A binder at this site must meet a chemically mixed surface, where acidic and basic side chains lie among exposed loop backbone and hydrophobic patches. Covering polar groups strips them of water, a cost that new partners must repay. The target is a polymerase nucleotidyl transferase domain-containing protein from Cyanobacteriota, and the binder is an antibody Fv.

Target sequence: MLRWPEPHQVLRQVETWAAEQAARVPSLERVAVFGSYGRGQAGVGSDLDLLLIDAHASGSQQERLLLWPLERLPLSCDALVLTPAEHSALLAEGSRFAGELRRDVRWVWPRRS

Starting design: VH: QVQLQESGPGLVKPSETLSLTCTVSGMSVSNHNLHWVRQAPGKGLEWLGVILDNGNTEYNTPFTSRLTISVDTSKNQFSLKLSSVTAADTAVYYCARGTHTSTSHWGQGTLVTVSS VL: EIVLTQSPDFQSVTPKEKVTITCRASQSVSIGLHWYQQKPDQSPKLLIKHADVLESGIPSRFSGSGSGTDFTLTINSLEAEDAATYYCQQNVQGTATFGQGTKLEIK

Here is the predicted structure of the unmutated complex.
């Protein structure tokens, strides 16, 4: 492929990937994109920003990221892996990042949300 | 490969407006958070502001009345204007591109001196 | 405004020593704390994102830890090329802020 992949194709691949991970790791509860992909504004050069909610996540973010085969996704990405409690606490802080997450997050797995 | 390059006058007189442009290649300015950071000689890094990938701007509190950051998508550039400068605004000015979580790509920096 | 206070301001270090730099935030920034290295006359370079995730291409002797208000950057076996100034940065509040910097020099 000599072209940047279409945003809808990227989102479908994230959903498929997330379903595969949820089958492998039952504690995975939700997967979202945020940033330009979450707003539907992704284009050439856009980063893929992921949020994974894993009820059993523990250790450092670097340690958490080892569990998830992000290299299978069509773009390199930044990912955050949070427990449900950590996610709730982040959103409650009233920070700019919390505001961006509330505004921009698009849950791609499970299919409803 | 992503590259950022600052350009503009190296000397600005007190009370005038400092104006800098960051020219970006290897990516589109419209899809990223774009920052200005400065560093006075011998001092630490000072964040000035950001234009977000949705077009909104946020400025560091001391600069809210003097700072404007804008983007020109047709030229793939973004710019800084800092009005009413004094000698305290003498610094190396960096443009930088961030993800939503961190600032990963930086320009080389350009020194701006504010002097009569 | 979130103030980031680094410690120490300056440290003279011997190669192969373990070096620890701390950053304390005036309010919680969760894991939204990042570390940068700046060598003389160079632009800053991202080392660690989200408190503890090593940026691609950064040597494994660098590590980060912490969450909330207390964060640490560690260099496990210092090399001469690590002489630089190190900054923490938060990008959680609308006004992203940097710590004042920690300068490391080689003895």
């Amino acid at each position: 492929m000599l072209r940047w992949p279409e945003p809808h194709q990227v989102l479908r691949q994230v959903e498929t990937w997330a379903a595969e991970q949820a089958a492998r790791v039952p504690s995975l509860e939700r997967v979202a994109v945020f940033g330009s992909y979450g707003r539907g504004q992704a284009g050439v050069g856009s980063d893929l920003d992921l949020l994974l909610i894993d009820a059993h996540a523990s250790g450092s973010q670097q340690e958490r990221l080892l569990l998830w085969p992000l290299e299978r996704l069509p773009l390199s990405c930044d990912a955050l892996v949070l427990t449900p409690a950590e996610h709730s606490a982040l959103l409650a802080e009233g920070s700019r990042f919390a505001g961006e997450l509330r505004r921009d997050v698009r849950w791609v797995w499970p299919r409803r949300s | 490969q992503v590259q950022l390059q600052e350009s503009g006058p190296g000397l600005v007189k007190p009370s005038e407006t400092l104006s800098l442009t960051c020219t970006v290649s290897g990516m589109s300015v419209s899809n990223h958070n774009l920052h200005w950071v400065r560093q006075a000689p011998g001092k630490g890094l000072e964040w000035l502001g950001v234009i977000l990938d949705n077009g909104n701007t946020e400025y560091n509190t001391p600069f809210t009345s003097r700072l404007t950051i804008s983007v020109d998508t047709s030229k793939n550039q973004f710019s800084l204007k800092l009005s009413s400068v004094t000698a305290a605004d003498t610094a190396v000015y960096y443009c930088a591109r961030g993800t939503h979580t961190s600032t990963s790509h930086w320009g080389q920096g350009t020194l701006v001196t504010v002097s009569s | 405004e979130i103030v980031l206070t680094q410690s120490p301001d300056f440290q003279s270090v011997t190669p192969k020593e373990k070096v620890t730099i701390t950053c304390r935030a005036s309010q919680s920034v969760s894991i939204g704390l990042h570390w940068y290295q700046q060598k003389p006359d160079q632009s800053p370079k991202l080392l660690i994102k989200h408190a503890d995730v090593l940026e691609s291409g950064i040597p494994s002797r660098f590590s980060g830890s912490g969450s909330g208000t207390d964060f640490t950057l560690t260099i496990n076996s210092l090399e001469a090329e690590d002489a630089a100034t190190y900054y923490c940065q938060q990008n959680v509040q609308g006004t992203a802020t940097f710590g004042q910097g920690t300068k490391l020099e080689i003895k």

All structures and outcomes are computational predictions, not experimental measurements. Binder residues are marked heavy or light and numbered sequentially along each chain; unmarked residues belong to the target. Each mutant is made from the running best, initially the starting design.

## Mutant 1

Heavy S102R replaces a CDR-H3 serine that has no stable target contact. In prediction, the variant looks like a better binder than the running best and is carried forward. The arginine forms a salt bridge with D78, probably supplying reach and charge that serine lacks.

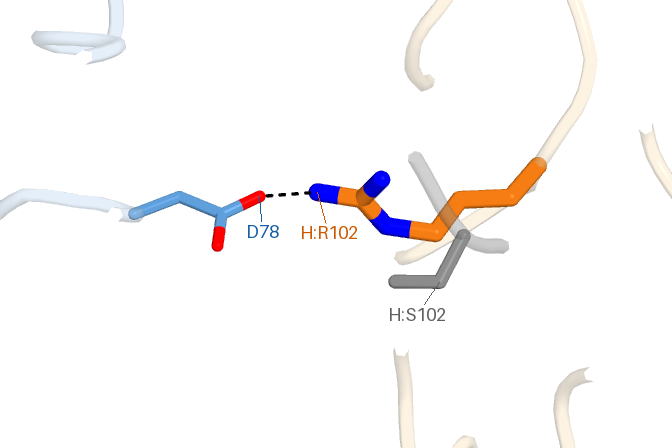
Heavy S102R beside D78, with the old side chain gray, the new one orange and target residues blue. Dashes in these pictures mark polar contacts in a single prediction; the text goes by what most predictions agree on, which may be fewer bonds.

## Mutant 2

Heavy D53P replaces the salt-bridge partner of R39, and light V92I alters a residue whose backbone hydrogen-bonds to that of R96. In the model, the pair renders the binder less sticky. Isoleucine rests against F97, but proline only grazes R39 and Q41, so the lost charge pair plausibly outweighs the added packing.

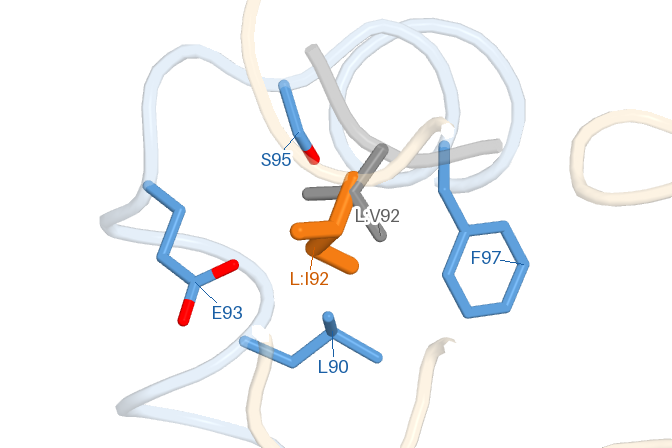
Light V92I with L90, E93, S95 and F97.

## Mutant 3

Heavy R102S removes the arginine paired with D78, while light Q93G removes a side chain that brushes S95. Taken together, they appear to strongly disfavor predicted binding. Neither new residue holds a contact, and light I31 leaves Q61. The missing salt bridge likely contributes, and glycine may loosen CDR-L3.

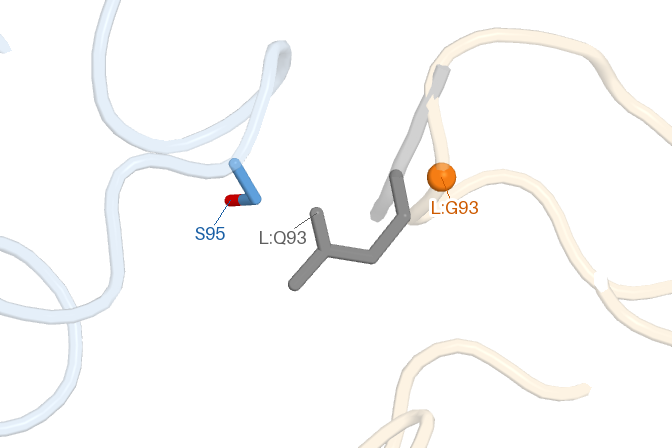
Light Q93G near S95.

## Mutant 4

Heavy E58R and heavy H100S change two neighbors of R96: the glutamate forms a salt bridge with it, and the histidine lies against it. The variant is predicted to perform worse than the running best. Serine hydrogen-bonds to E100, but the new arginine puts positive charge beside R96, suggesting that repulsion replaces attraction.

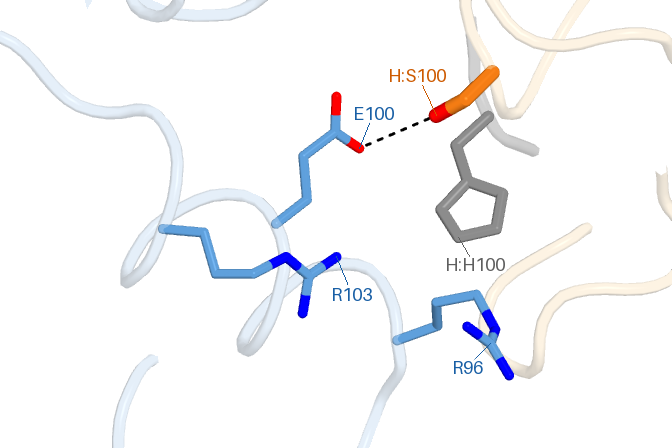
Heavy H100S with R96, E100 and R103.

## Mutant 5

Heavy H100S, at the histidine touching R96, is paired with light V53S, at a CDR-L2 valine nestled against Q61 and L65. Modelled engagement with the target fades sharply. No reliable pose emerges, so contacts cannot explain the result, although losing valine's nonpolar surface is a possible cause.

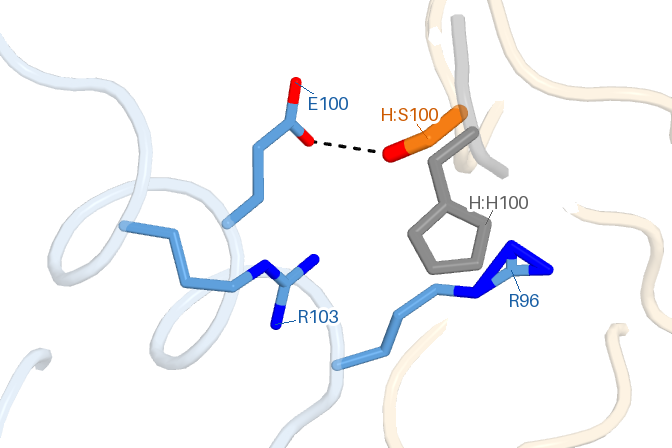
Heavy H100S near R96, E100 and R103.

## Mutant 6

Heavy N31Y enlarges a residue that skims Q41, G43, V44 and S46, and light V53T adds polarity against Q61 and L65. The variant looks like a worse binder in prediction. Tyrosine lies along A42, G43 and V44, whereas threonine makes only glancing contacts. Because threonine resembles valine in shape, its hydroxyl may be what suits this patch poorly.

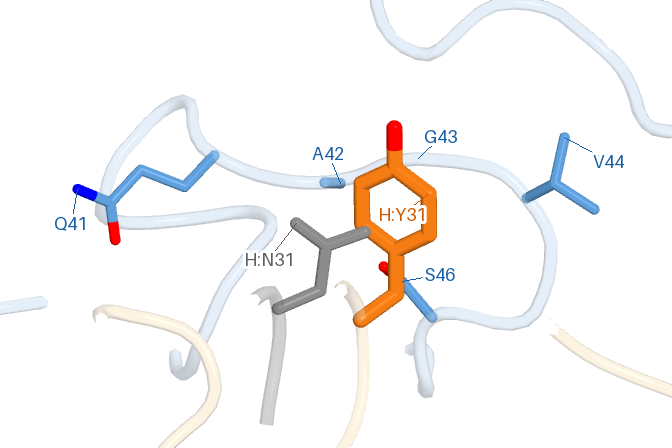
Heavy N31Y with Q41, A42, G43, V44 and S46.

## Mutant 7

Heavy R102S removes the arginine bridging to D78, and light V53I lengthens the valine against Q61 and L65. These mutations render the modelled binder far less sticky. Its placement is too uncertain to interpret, and the likely cost of losing the arginine obscures any effect of isoleucine.

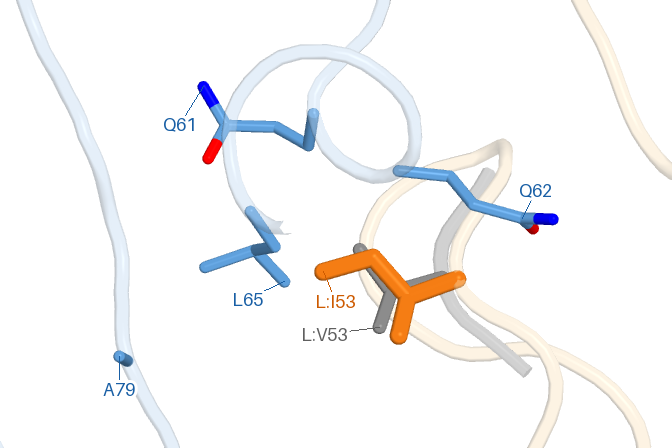
Light V53I with Q61, Q62, L65 and A79.

## Mutant 8

Heavy N31H replaces the asparagine skimming the Q41–S46 loop, and heavy D53N neutralizes the partner of R39. Together they appear to disfavor computed binding. Histidine hydrogen-bonds to the Q41 and G43 backbone, while the new asparagine touches R39 without a salt bridge. The added bonds apparently fail to repay the lost charge pair.

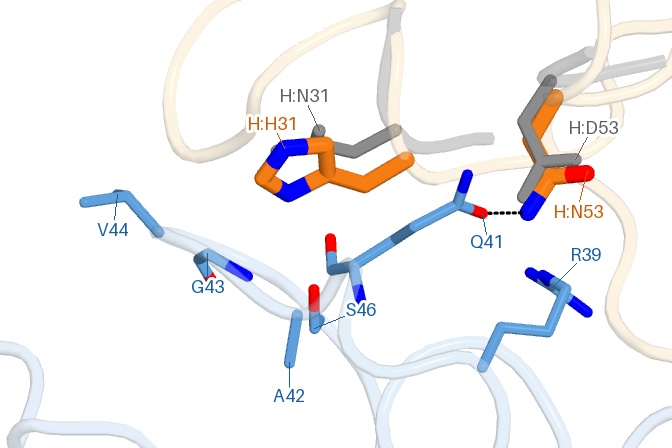
Heavy N31H and heavy D53N with R39, Q41, A42 and G43.

## Mutant 9

Light V53M puts a longer, flexible side chain in place of the valine touching Q61 and L65. Against the target, the variant is predicted to perform far worse than the running best. No dependable pose shows why, but this single mutation suggests that hydrophobicity is insufficient here and that valine's compact shape matters.

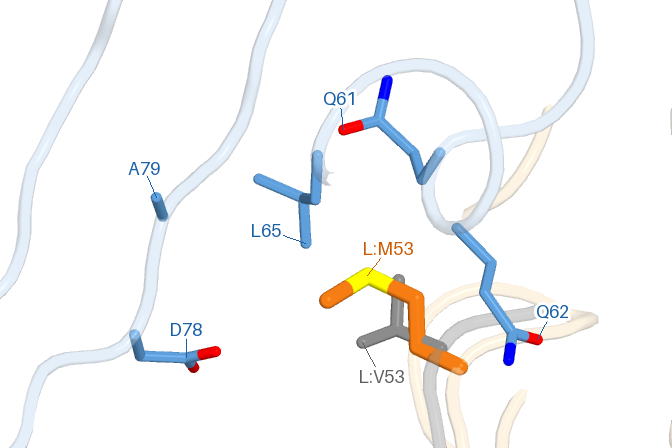
Light V53M with Q61, Q62, L65, D78 and A79.

## Mutant 10

Heavy H32Y enlarges a histidine that grazes G45 and S46, while heavy D53N removes the charge paired with R39. Predicted engagement fades markedly. Tyrosine hydrogen-bonds to the G45 and S46 backbone, and asparagine merely rests against R39. The lost salt bridge probably contributes, though the contacts do not explain the size of the drop.

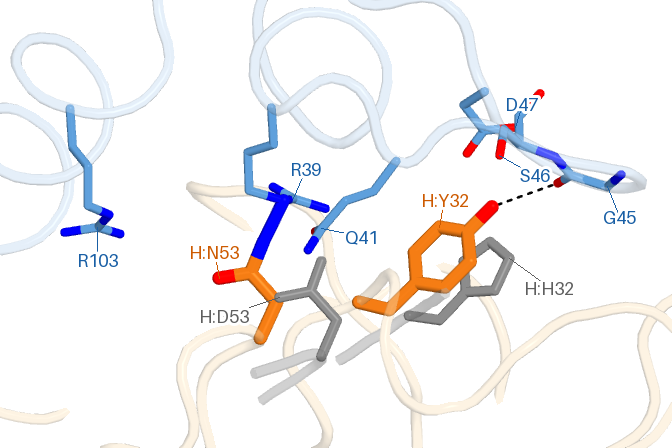
Heavy H32Y and heavy D53N with R39, Q41, G45 and S46.

## Mutant 11

Heavy N31H changes the asparagine loosely touching the Q41–S46 loop, and heavy H100S shortens the histidine against R96. In prediction, the variant looks like a far better binder, and it becomes the running best.

Heavy H31 hydrogen-bonds to the Q41 backbone, lies against A42 and G43, and bonds through its own backbone to S46. Heavy S100 hydrogen-bonds to E100, and heavy R97 gains a bond to the G45 backbone. Better polar pairing is the likely benefit, although neither mutation is isolated. Both occur in earlier, poorer mutants, which suggests that their companions there were costly.

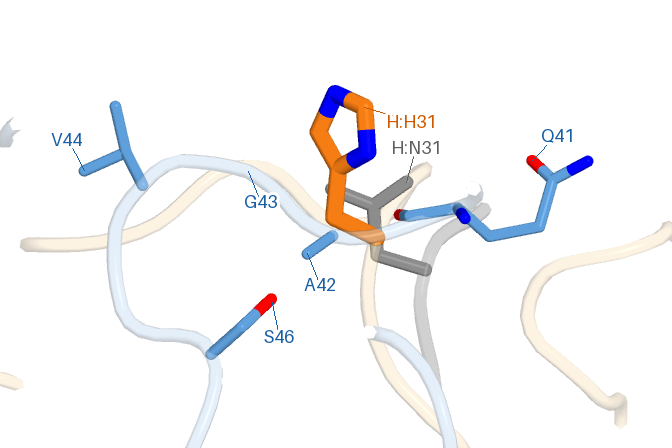
Heavy N31H with Q41, A42, G43, V44 and S46.

## Mutant 12

Light K49T replaces a framework lysine salt-bridged to D78. Light D52K reverses the charge of an aspartate that touches S60 and hydrogen-bonds to the Q61 and Q62 backbone. In the model, the pair renders the binder much less sticky. No trustworthy pose results, but threonine cannot form the salt bridge, and a lysine side chain cannot accept hydrogen bonds, so both anchors are presumably lost.

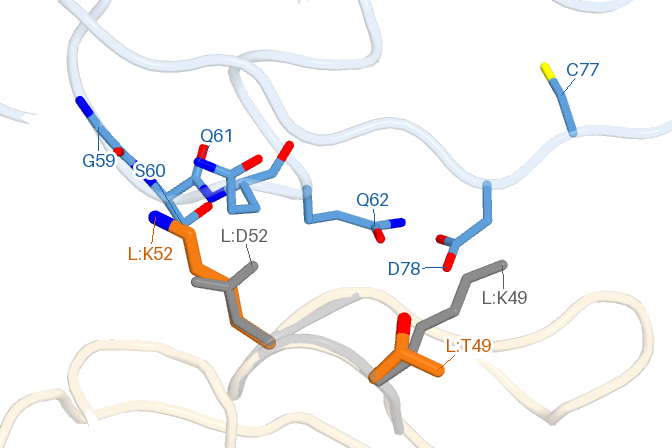
Light D52K and light K49T, laid onto the earlier design's pose, with S60, Q61, Q62 and D78.

## Mutant 13

Heavy H32Y replaces a histidine that now hydrogen-bonds to the V44 backbone and touches G45, and heavy N33G removes a side chain grazing R39. Jointly they appear to disfavor predicted binding. Tyrosine keeps only the G45 contact, glycine holds none, and heavy R97 loses its bond to G45. The bulkier ring or more flexible backbone may disturb the fit against this loop.

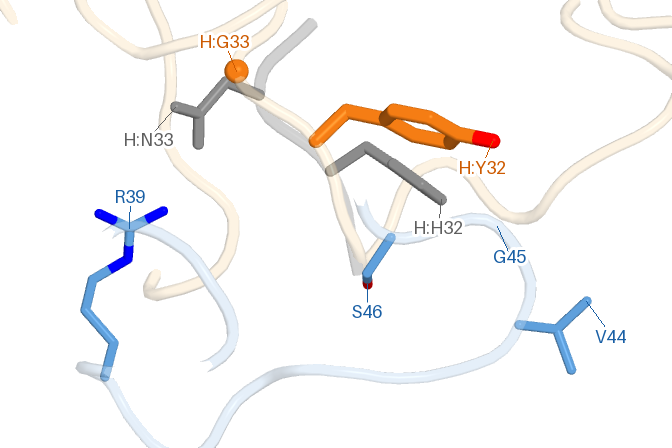
Heavy H32Y and heavy N33G with R39, V44, G45 and S46.

## Mutant 14

Heavy D53N neutralizes the aspartate that pairs with R39 and touches S36 and Q41. Light N91D charges a residue whose backbone bonds to R96. The variant is computed to perform worse than the running best. Heavy N53 hydrogen-bonds to S36, R39 and the Q41 backbone, while light D91 only brushes R96 and F97. Neutral hydrogen bonds seem a poor substitute for the salt bridge, though either mutation may contribute.

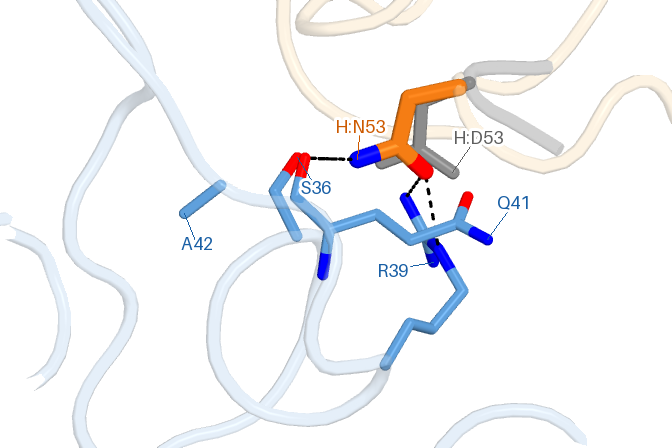
Heavy D53N with S36, R39, Q41 and A42.

## Mutant 15

Light G32L adds a side chain at a CDR-L1 position with no stable contact, and light N91S shortens the residue whose backbone bonds to R96. Predicted engagement intensifies, and both mutations are carried forward. Leucine packs against F97, which serine only grazes, and light Q93 settles against S95. Covering the aromatic ring plausibly helps, although the two effects cannot be separated.

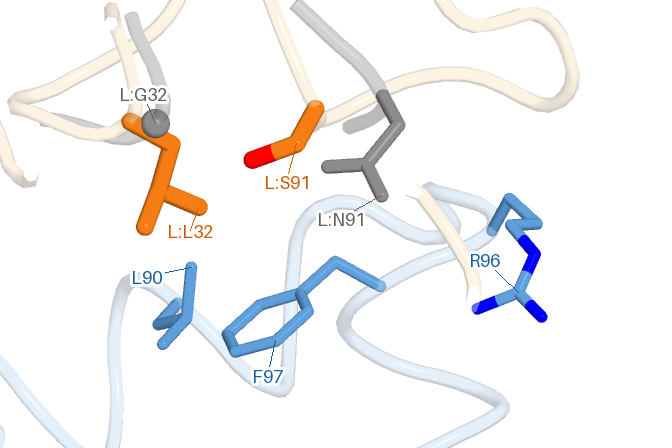
Light G32L and light N91S with L90, R96 and F97.

## Mutant 16

Heavy R102N replaces the arginine paired with D78, and light V53W greatly enlarges the valine against Q61, Q62 and L65. The variant looks like a far worse binder in the model. Asparagine offers D78 only a hydrogen bond, and tryptophan trades the glutamines for L70, D78 and A79 while keeping L65. Its broader contact apparently cannot offset the lost charge and altered fit.

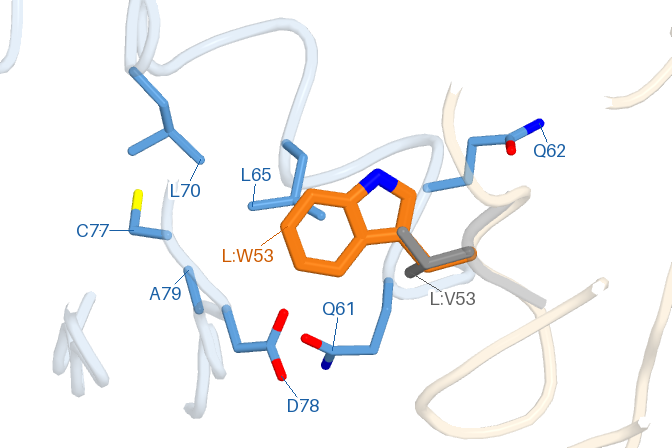
Light V53W with Q61, Q62, L65, L70, D78 and A79.

## The best design and what the predictions favor

Mutant 15 is the overall best and is predicted to bind far better than the starting design. It carries heavy N31H, H100S and S102R, with light G32L and N91S.

Final design: VH: QVQLQESGPGLVKPSETLSLTCTVSGMSVSHHNLHWVRQAPGKGLEWLGVILDNGNTEYNTPFTSRLTISVDTSKNQFSLKLSSVTAADTAVYYCARGTSTRTSHWGQGTLVTVSS VL: EIVLTQSPDFQSVTPKEKVTITCRASQSVSILLHWYQQKPDQSPKLLIKHADVLESGIPSRFSGSGSGTDFTLTINSLEAEDAATYYCQQSVQGTATFGQGTKLEIK

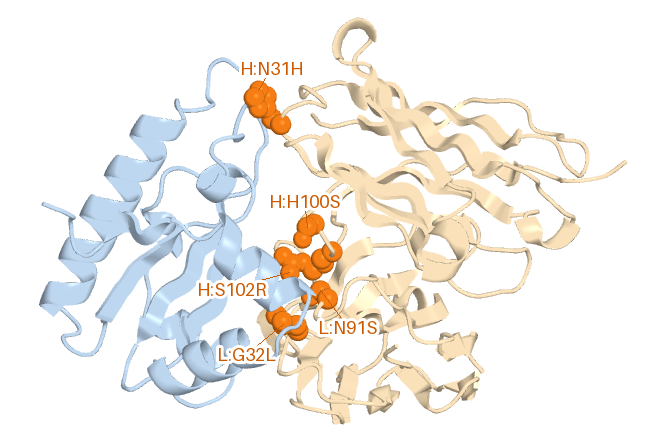
The whole final complex, with the target pale blue, the binder pale orange and side chains that differ from the start as orange spheres.

The predictions favor complementary charges: heavy R102 and light K49 at D78, heavy R97 at D47, heavy D53 at R39, and heavy E58 at R96. Of these, only heavy R102 is tested alone. Exposed target backbone suits hydrogen-bonding partners, namely histidines at heavy 31 and 32 along the Q41–S46 loop and aspartate at light 52 beside Q61 and Q62. A small hydroxyl side chain at heavy 100 reaches both R96 and E100. Nonpolar contacts favor leucine at light 32 against F97 and compact valine at light 53 against L65.

The predictions argue against neutralizing or reversing the paired charges, placing tyrosine at heavy 32, or making light 53 larger or more polar, although most of this evidence comes from paired mutations. In these models, extra contacts do not make up for a lost salt bridge.